# Changing a nanobody against a DUF1825 domain-containing protein

A helical surface that mixes leucine and phenylalanine with acidic and basic side chains poses two chemical problems at once. A binder has to cover the greasy groups while leaving the neighboring charges either paired or in water. Such a surface, on a DUF1825 domain-containing protein, was the target here for a 113-residue nanobody. All structures and binding outcomes below were predicted by a model, not measured.

Target sequence: MSFFQSELVRGDIQEMIELQQFCFRSAMNFVLLNDERKLDYIDKLELLIEKQKLFHFRIKLSEDPEAKSVLESMKQGIVMLGATPDMTIEEMFDELLEKVVVMRQQLEAKG

Starting nanobody: DVQLVESGGGLVQPGGSLRLSCAASESILGYRSMAWYRQGPGEQRELVAVIVSETNTAYADSVKGRFTISRDNAKNMVYLLMSNLRPEDTAVYYCNRYDKGPWGQGTQVTVSS

Structure prediction before any mutation:
Amino acid sequence: MSFFQSELVRGDIQEMIELQQFCFRSAMNFVLLNDERKLDYIDKLELLIEKQKLFHFRIKLSEDPEAKSVLESMKQGIVMLGATPDMTIEEMFDELLEKVVVMRQQLEAKG
Amino acid sequence: DVQLVESGGGLVQPGGSLRLSCAASESILGYRSMAWYRQGPGEQRELVAVIVSETNTAYADSVKGRFTISRDNAKNMVYLLMSNLRPEDTAVYYCNRYDKGPWGQGTQVTVSS
Repeated sequence: MSFFQSELVRGDIQEMIELQQFCFRSAMNFVLLNDERKLDYIDKLELLIEKQKLFHFRIKLSEDPEAKSVLESMKQGIVMLGATPDMTIEEMFDELLEKVVVMRQQLEAKG
Repeated sequence: DVQLVESGGGLVQPGGSLRLSCAASESILGYRSMAWYRQGPGEQRELVAVIVSETNTAYADSVKGRFTISRDNAKNMVYLLMSNLRPEDTAVYYCNRYDKGPWGQGTQVTVSS
């Protein structure tokens, strides 16, 4: 059975696509966002990374060869969110979540 | 660097239960994935369970409904509660953040009738 034929998998993919589009647009305009919009972006970026991590591990657990072909394209998308190239995807997730923590702390310290 | 030490294995009859523990040396588990792997005799190490965040988990099909991964970030602990154990669950169990070294010595689980 194909990993991608599950209703749960298809729903997760759609949610991630929508979050990724939002985060990409917000990242391109980040300097122009007011503090409220910056916080909204940070919250959604964190949610996106968490969903990508879970999806990534579900792919690894599936043992479906078709599912594993997606992993390289996931790495590329994560690099577009600001991760350093030439890391494993697991390291990229950790790096991005650390950046989220720093961004949130910096924004809150402005108060 | 995080050092991980596995414990809690043992000999158990089919249908039995065990709780494995993984002690971590650092308190940075809040945003990191932690996982349990196992390696049976003559087999490759395989991913069994992962905890991605405080509540988000995933499991191999062979253990769904029987195994539960959890974490206690205050104690720097990750757990694997294994229920309804089967002979095919016999393996050395390892915890790790990634599917690469360094690996600990693991903890042996033997399910024998």

Numbering runs sequentially along each chain, not by an antibody scheme. A script chose the changes, always applying them to the incumbent, the best design up to that point, and each design was compared with that incumbent.

## Design 1

Y31I, R32K, V50L and Y98G together came out far behind in the prediction. In the starting nanobody, CDR1 residues Y31 and R32 had engaged target K53, L97, D94 and E98, V50 in CDR2 had rested on target F57, and Y98 in CDR3 had hydrogen-bonded to target D94. The variant could not be placed reliably, and with all three loops altered, no single change could be blamed.

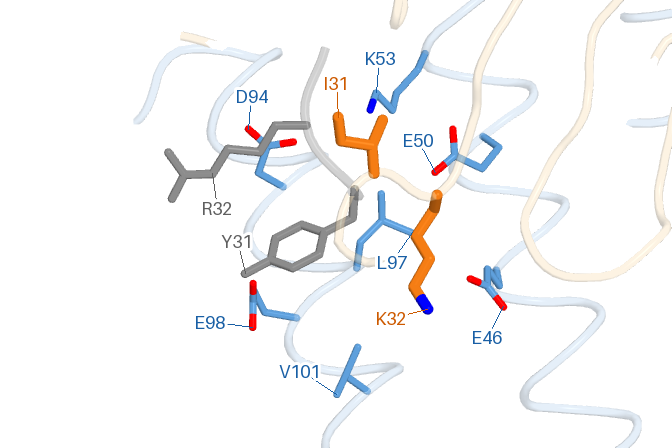
Y31I and R32K near target K53, D94, L97 and E98, with old side chains gray, new ones orange and target residues blue. Only one of the repeated predictions is pictured each time, with dashes for its possible hydrogen bonds; the text goes by what most predictions agree on, which may be fewer bonds.

## Design 2

R32K alone came out level with the incumbent in the prediction and was not kept. Lysine, like arginine, lay against target D94 and formed a salt bridge with target E98. Either cation evidently served, so this change was unlikely to explain design 1 by itself.

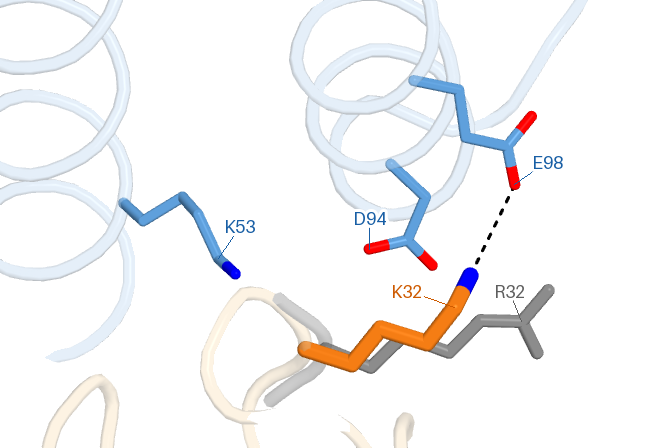
R32K with target K53, D94 and E98.

## Design 3

The combination Y31L, V52W, T57H and Y98R was computed to be strongly unfavorable, yielding no dependable complex. Binder V52 had sat against target K53 and L54, where tryptophan may have been too bulky. The tyrosines at 31 and 98, both in contact with the target, were also replaced, so crowding was only one candidate.

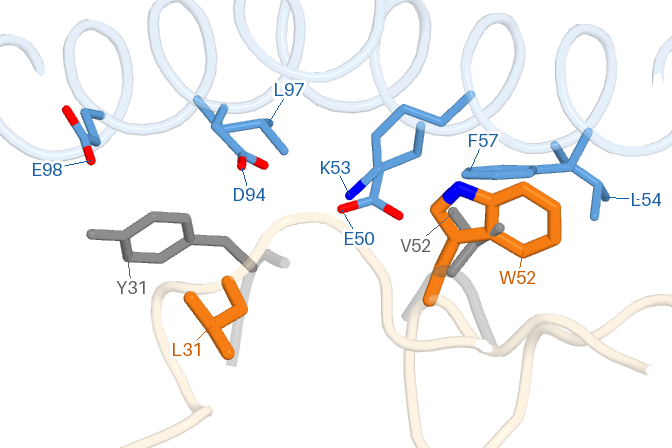
V52W and Y31L laid onto the earlier pose, beside target K53, L54, F57 and L97.

## Design 4

With K100P, the nanobody fell far behind in the prediction and had no well-defined position on the target. This CDR3 lysine had formed a salt bridge with target E91. Proline removes the charge, but it also restricts the backbone and lacks an amide hydrogen, so a distorted loop was another plausible cause.

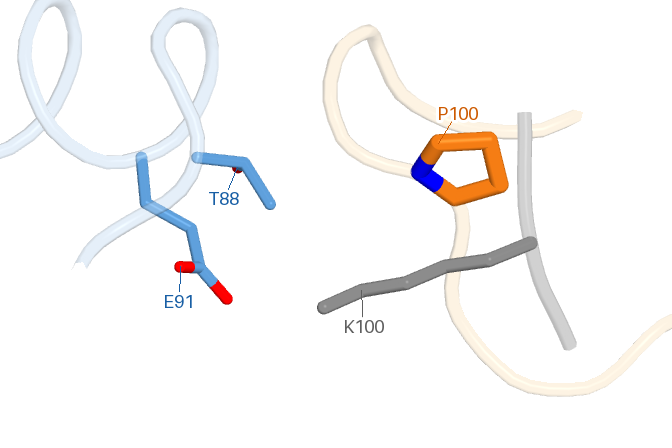
K100P laid onto the earlier pose, near target T88 and E91.

## Design 5

V50D, S53T and Y98P were computed to be highly unfavorable as a set, and the docking became uncertain. Aspartate replaced the valine touching target F57, probably a costly place to bury a charge. Proline removed the tyrosine that had lain along target E90 and E91, while binder S53 had no lasting contact to lose.

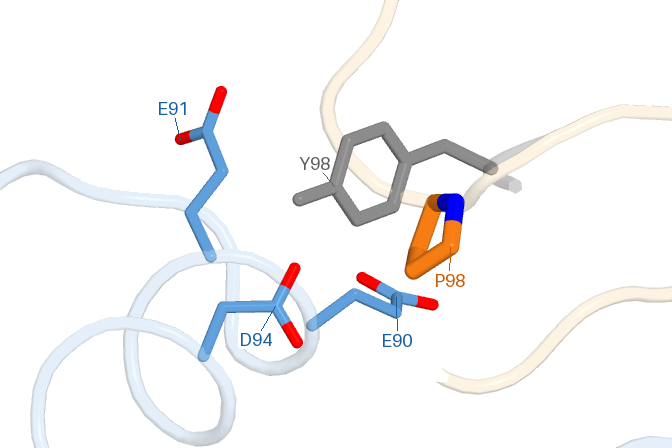
Y98P laid onto the earlier pose, near target E90, E91 and D94.

## Design 6

R32Y came out ahead in the prediction and became the incumbent. The tyrosine only grazed target K53 and D94, giving up arginine's salt bridge to target E98. In CDR3, R97 gained a salt bridge with target D94, while K100 lost its bridge to target E91. The benefit may have come from this rearrangement of charge pairs, since the new ring touched so little. It also suggested that design 4 had suffered from more than a missing salt bridge.

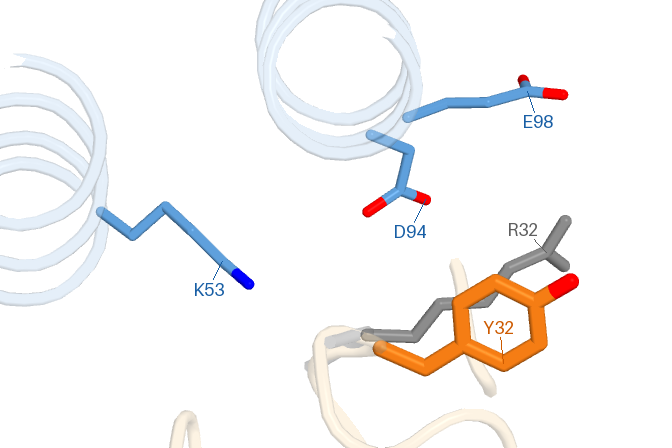
R32Y with target K53, D94 and E98.

## Design 7

The single change V50M was computed to be strongly unfavorable. Valine had contacted target F57, whereas the methionine variant found no convincing pose. Both residues are hydrophobic, so greasiness was not enough, and the longer side chain may not have fitted beside the ring.

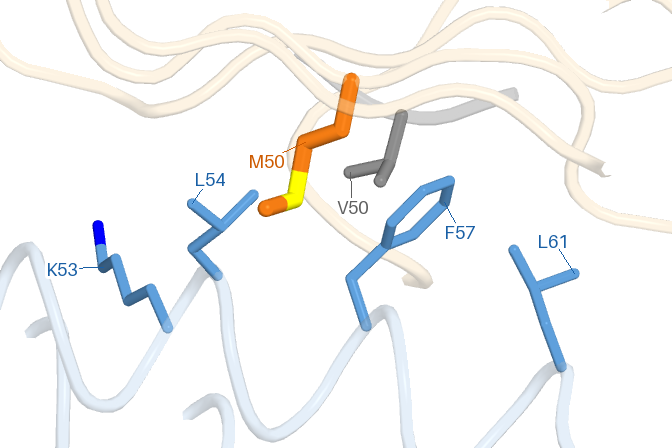
V50M with target K53, L54, F57 and L61.

## Design 8

V50T also came out far behind in the prediction, although threonine still touched target F57. Elsewhere, binder L47 gained contact with that ring and binder K100 recovered its bridge to target E91, while binder Y31 lost contact with target E98. These shifts did not explain so large a drop. Threonine is nearly valine's shape but swaps a methyl for a hydroxyl, so together with design 7 it suggested that position 50 needed to be both compact and nonpolar.

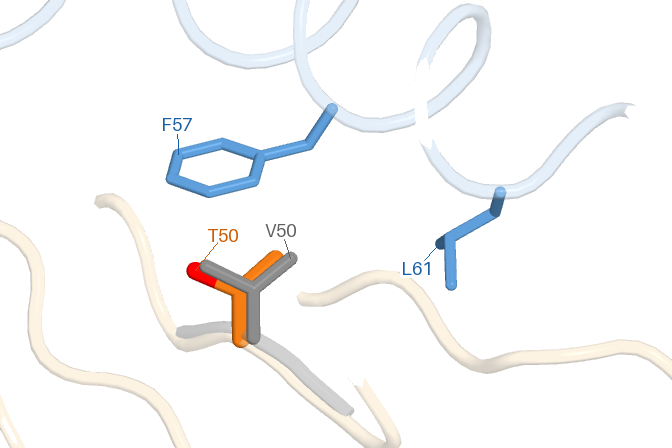
V50T with target F57 and L61.

## Design 9

N56R, in CDR2, was computed to be unfavorable. Asparagine had rested against target L54. Arginine instead reached target E50 and formed a salt bridge, but brought its positive charge close to target K51. That repulsion and the lost leucine contact probably outweighed the new ion pair.

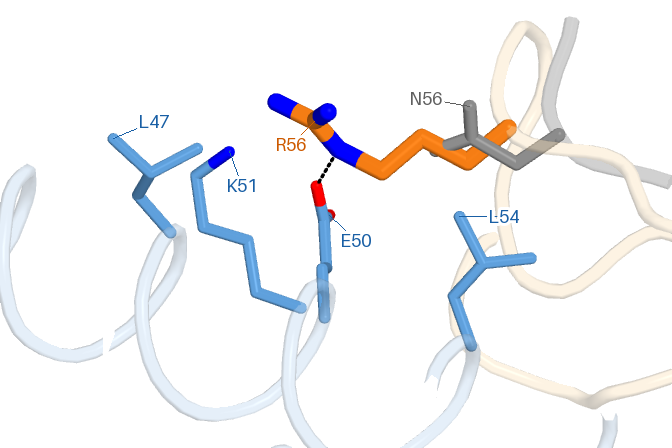
N56R with target L47, E50, K51 and L54.

## Design 10

S33T, N56L, Y59W and G101S came out ahead in the prediction, and all were carried forward. In CDR1, T33 kept serine's hydrogen bond to target K53 and its contact with target F57. L56 held on to target L54 and extended to target E50 without adding a charge. W59 reached target L8, where tyrosine had only brushed target L61, and S101 stayed clear of the target.

Binder Y31 gained a hydrogen bond to target E98, binder Y98 traded its bond with target D94 for one with target K60, and binder D61 came near the like-charged target E63. Broader nonpolar coverage was a reasonable explanation for the gain, though no change was isolated.

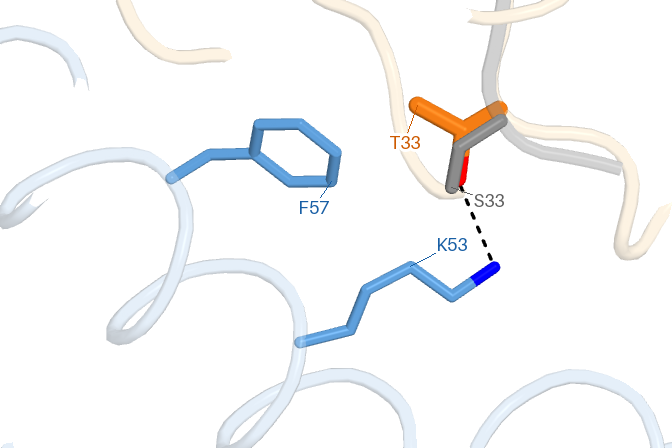
S33T with target K53 and F57.

## Design 11

Together, V52S, T57Q, A58D and R97K were computed to be very unfavorable, leaving no trustworthy pose. Binder V52 had been nestled against target K53, L54 and F57, with binder T57 and A58 at the edge of that patch. Serine and aspartate probably made CDR2 too polar for it. Lysine kept the charge at 97 but may not have reproduced arginine's bridge to target D94.

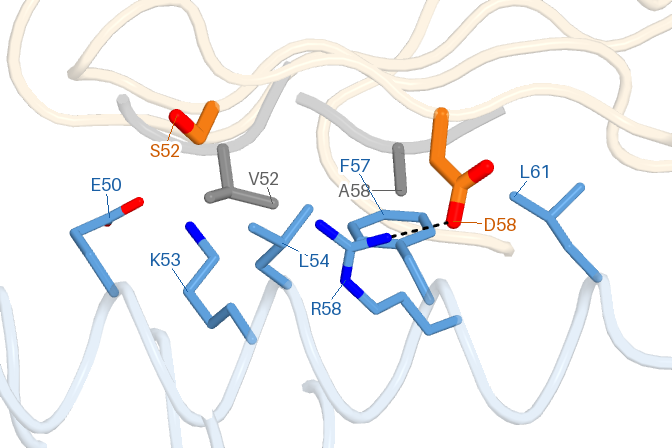
V52S and A58D near target K53, L54, F57, R58 and L61.

## Design 12

Y31L, S53Y, T57S and A58S put the nanobody far behind in the prediction, and in a different pose. Binder Y31 had hydrogen-bonded to target K53 and E98, but L31 now lay among target F4, F55, V70 and M74. Binder Y53 met target Q52, M74 and F93, and the two serines moved near target L81. The added hydrophobic groups may have drawn the nanobody to this other surface, but the new contacts did not make up for the old site.

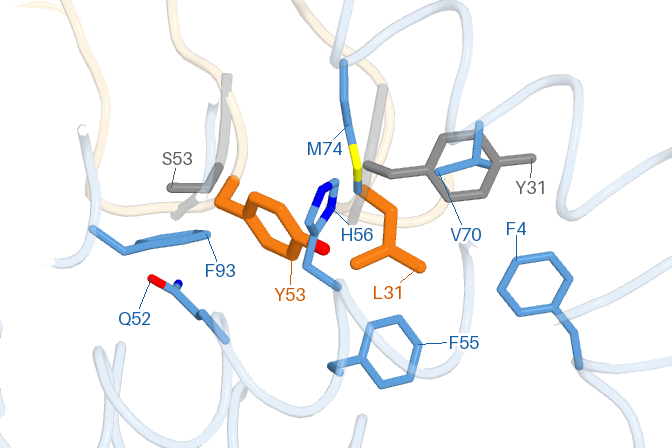
Y31L and S53Y, with the old binder laid onto the new pose, near target F4, F55, M74 and F93.

## Design 13

The prediction placed Y31K, V52D and R97H far behind, with no settled binding mode. Binder Y31 had covered target L97 and V101, and binder V52 had covered target L54 and F57, so charges now replaced residues at largely nonpolar contacts. Histidine, usually neutral, would also be a poor substitute in the salt bridge to target D94. Any of these could have contributed.

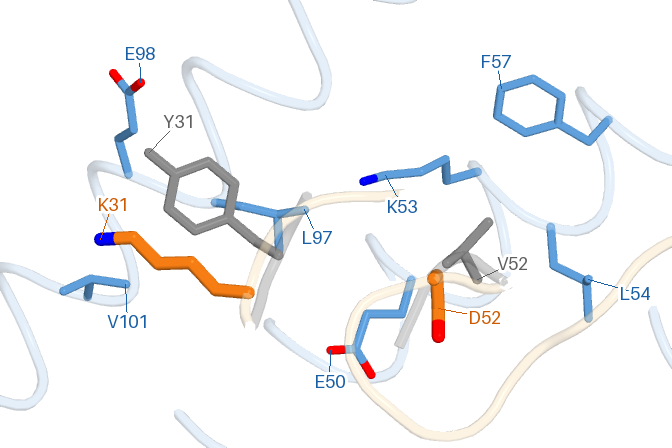
Y31K and V52D laid onto the earlier pose, near target L54, F57, L97 and V101.

## Design 14

Y31W, L56Q, A58G and Y98S were computed to be heavily unfavorable, and the model could not position the variant with confidence. Tryptophan lacked the hydroxyl of binder Y31, which had bonded to target E98. Glutamine was more polar than the leucine covering target L54, and serine was much smaller than the tyrosine spanning target F57, K60 and E90. Their separate costs remained unknown.

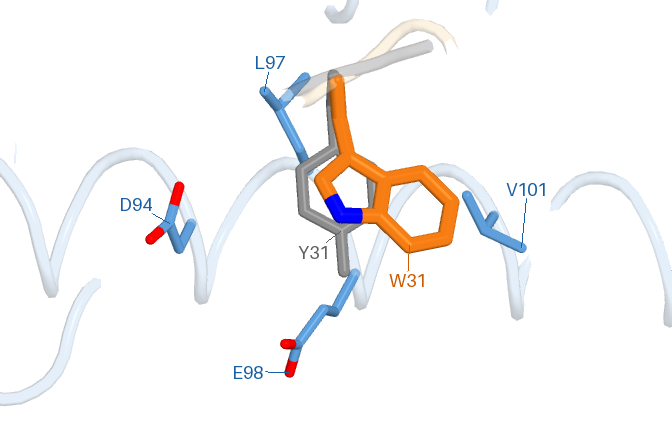
Y31W near target D94, L97, E98 and V101.

## Design 15

Y32N, S53G and Y98D were computed to be favorable and formed the new incumbent. Binder Y32 had by then no lasting contact, whereas N32 hydrogen-bonded to target E50 and touched target L97. D98 gave up tyrosine's contacts for a salt bridge with target K53, despite lying near the like-charged target D94. G53, like serine, only skimmed target E50.

Binder T33, L47 and V52 gained contacts with target K53, F57 and E50, respectively, while binder Y31 lost its hydrogen bonds and its contact with target L97. The smaller side chains may have let the loops settle closer around target E50 and K53, but the credit belonged to the set.

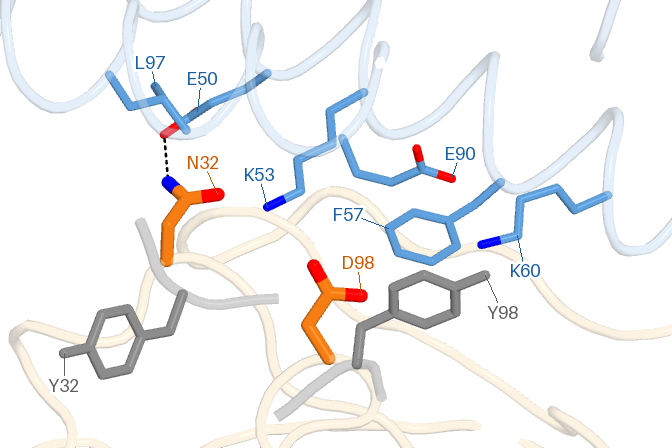
Y98D and Y32N with target E50, K53, F57, K60, E90 and L97.

## Design 16

M34L was computed to be about neutral, and the incumbent stayed. Neither side chain at this CDR1 position made sustained contact with the target, consistent with a conservative swap going unnoticed at the interface.

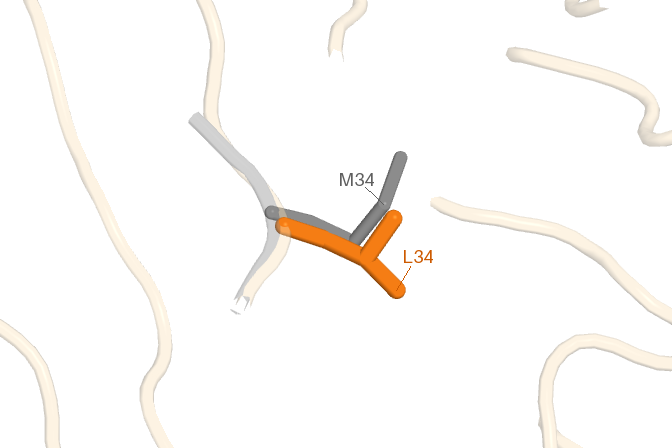
M34L, with no target residue close enough to be drawn.

## Design 17

V50L, A58N, D98N and K100S came out far behind in the prediction, without a credible pose. The last two changes removed the charges that had paired with target K53 and D94. The first two enlarged residues lying against target F57, L54 and R58. Lost ion pairs and crowding were both plausible and could not be separated.

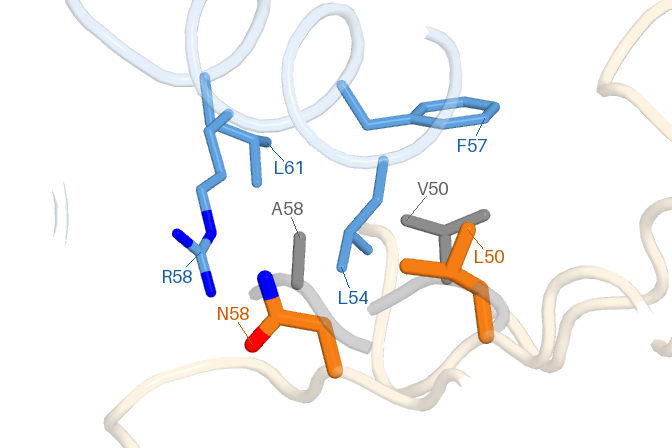
A58N and V50L near target L54, F57, R58 and L61.

## What the predictions favor against this target

Design 15 was the best overall and came out far ahead of the starting nanobody, with a confidently predicted interface. It carried R32N, S33T, S53G, N56L, Y59W, Y98D and G101S.

Final nanobody: DVQLVESGGGLVQPGGSLRLSCAASESILGYNTMAWYRQGPGEQRELVAVIVGETLTAWADSVKGRFTISRDNAKNMVYLLMSNLRPEDTAVYYCNRDDKSPWGQGTQVTVSS

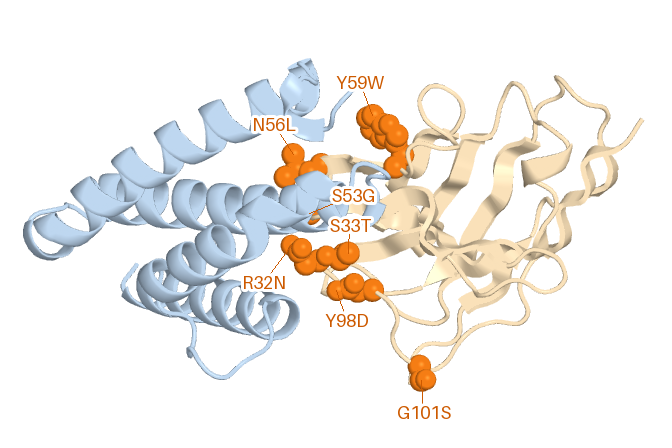
The final complex, with the target pale blue, the binder pale orange and side chains that differ from the start as orange spheres.

The predictions favored close nonpolar coverage of target L54, F57 and L61, supplied by framework L47 and by V50, V52, L56 and A58 in CDR2, with binder W59 extending to target L8. The clearest requirement was a compact, nonpolar side chain at binder position 50, where methionine and threonine were each very costly alone. Valine at 52 also looked worth keeping, although it was only ever changed alongside other residues.

Around that patch, the predictions favored short polar groups and matched charges: binder N32 for target E50, binder T33 and D98 for target K53, and binder K100 for target D94. The backbone of binder T57 added a hydrogen bond to target R58. Like charges remained close between binder D61 and target E63, and between binder D98 and target D94.

The changes to avoid, as modelled, were longer or polar residues at binder position 50, arginine at 56 beside target K51, and proline at 100, and more tentatively bulky or polar residues at 52. A new salt bridge was no guarantee of stronger predicted binding, particularly when it cost a nonpolar contact.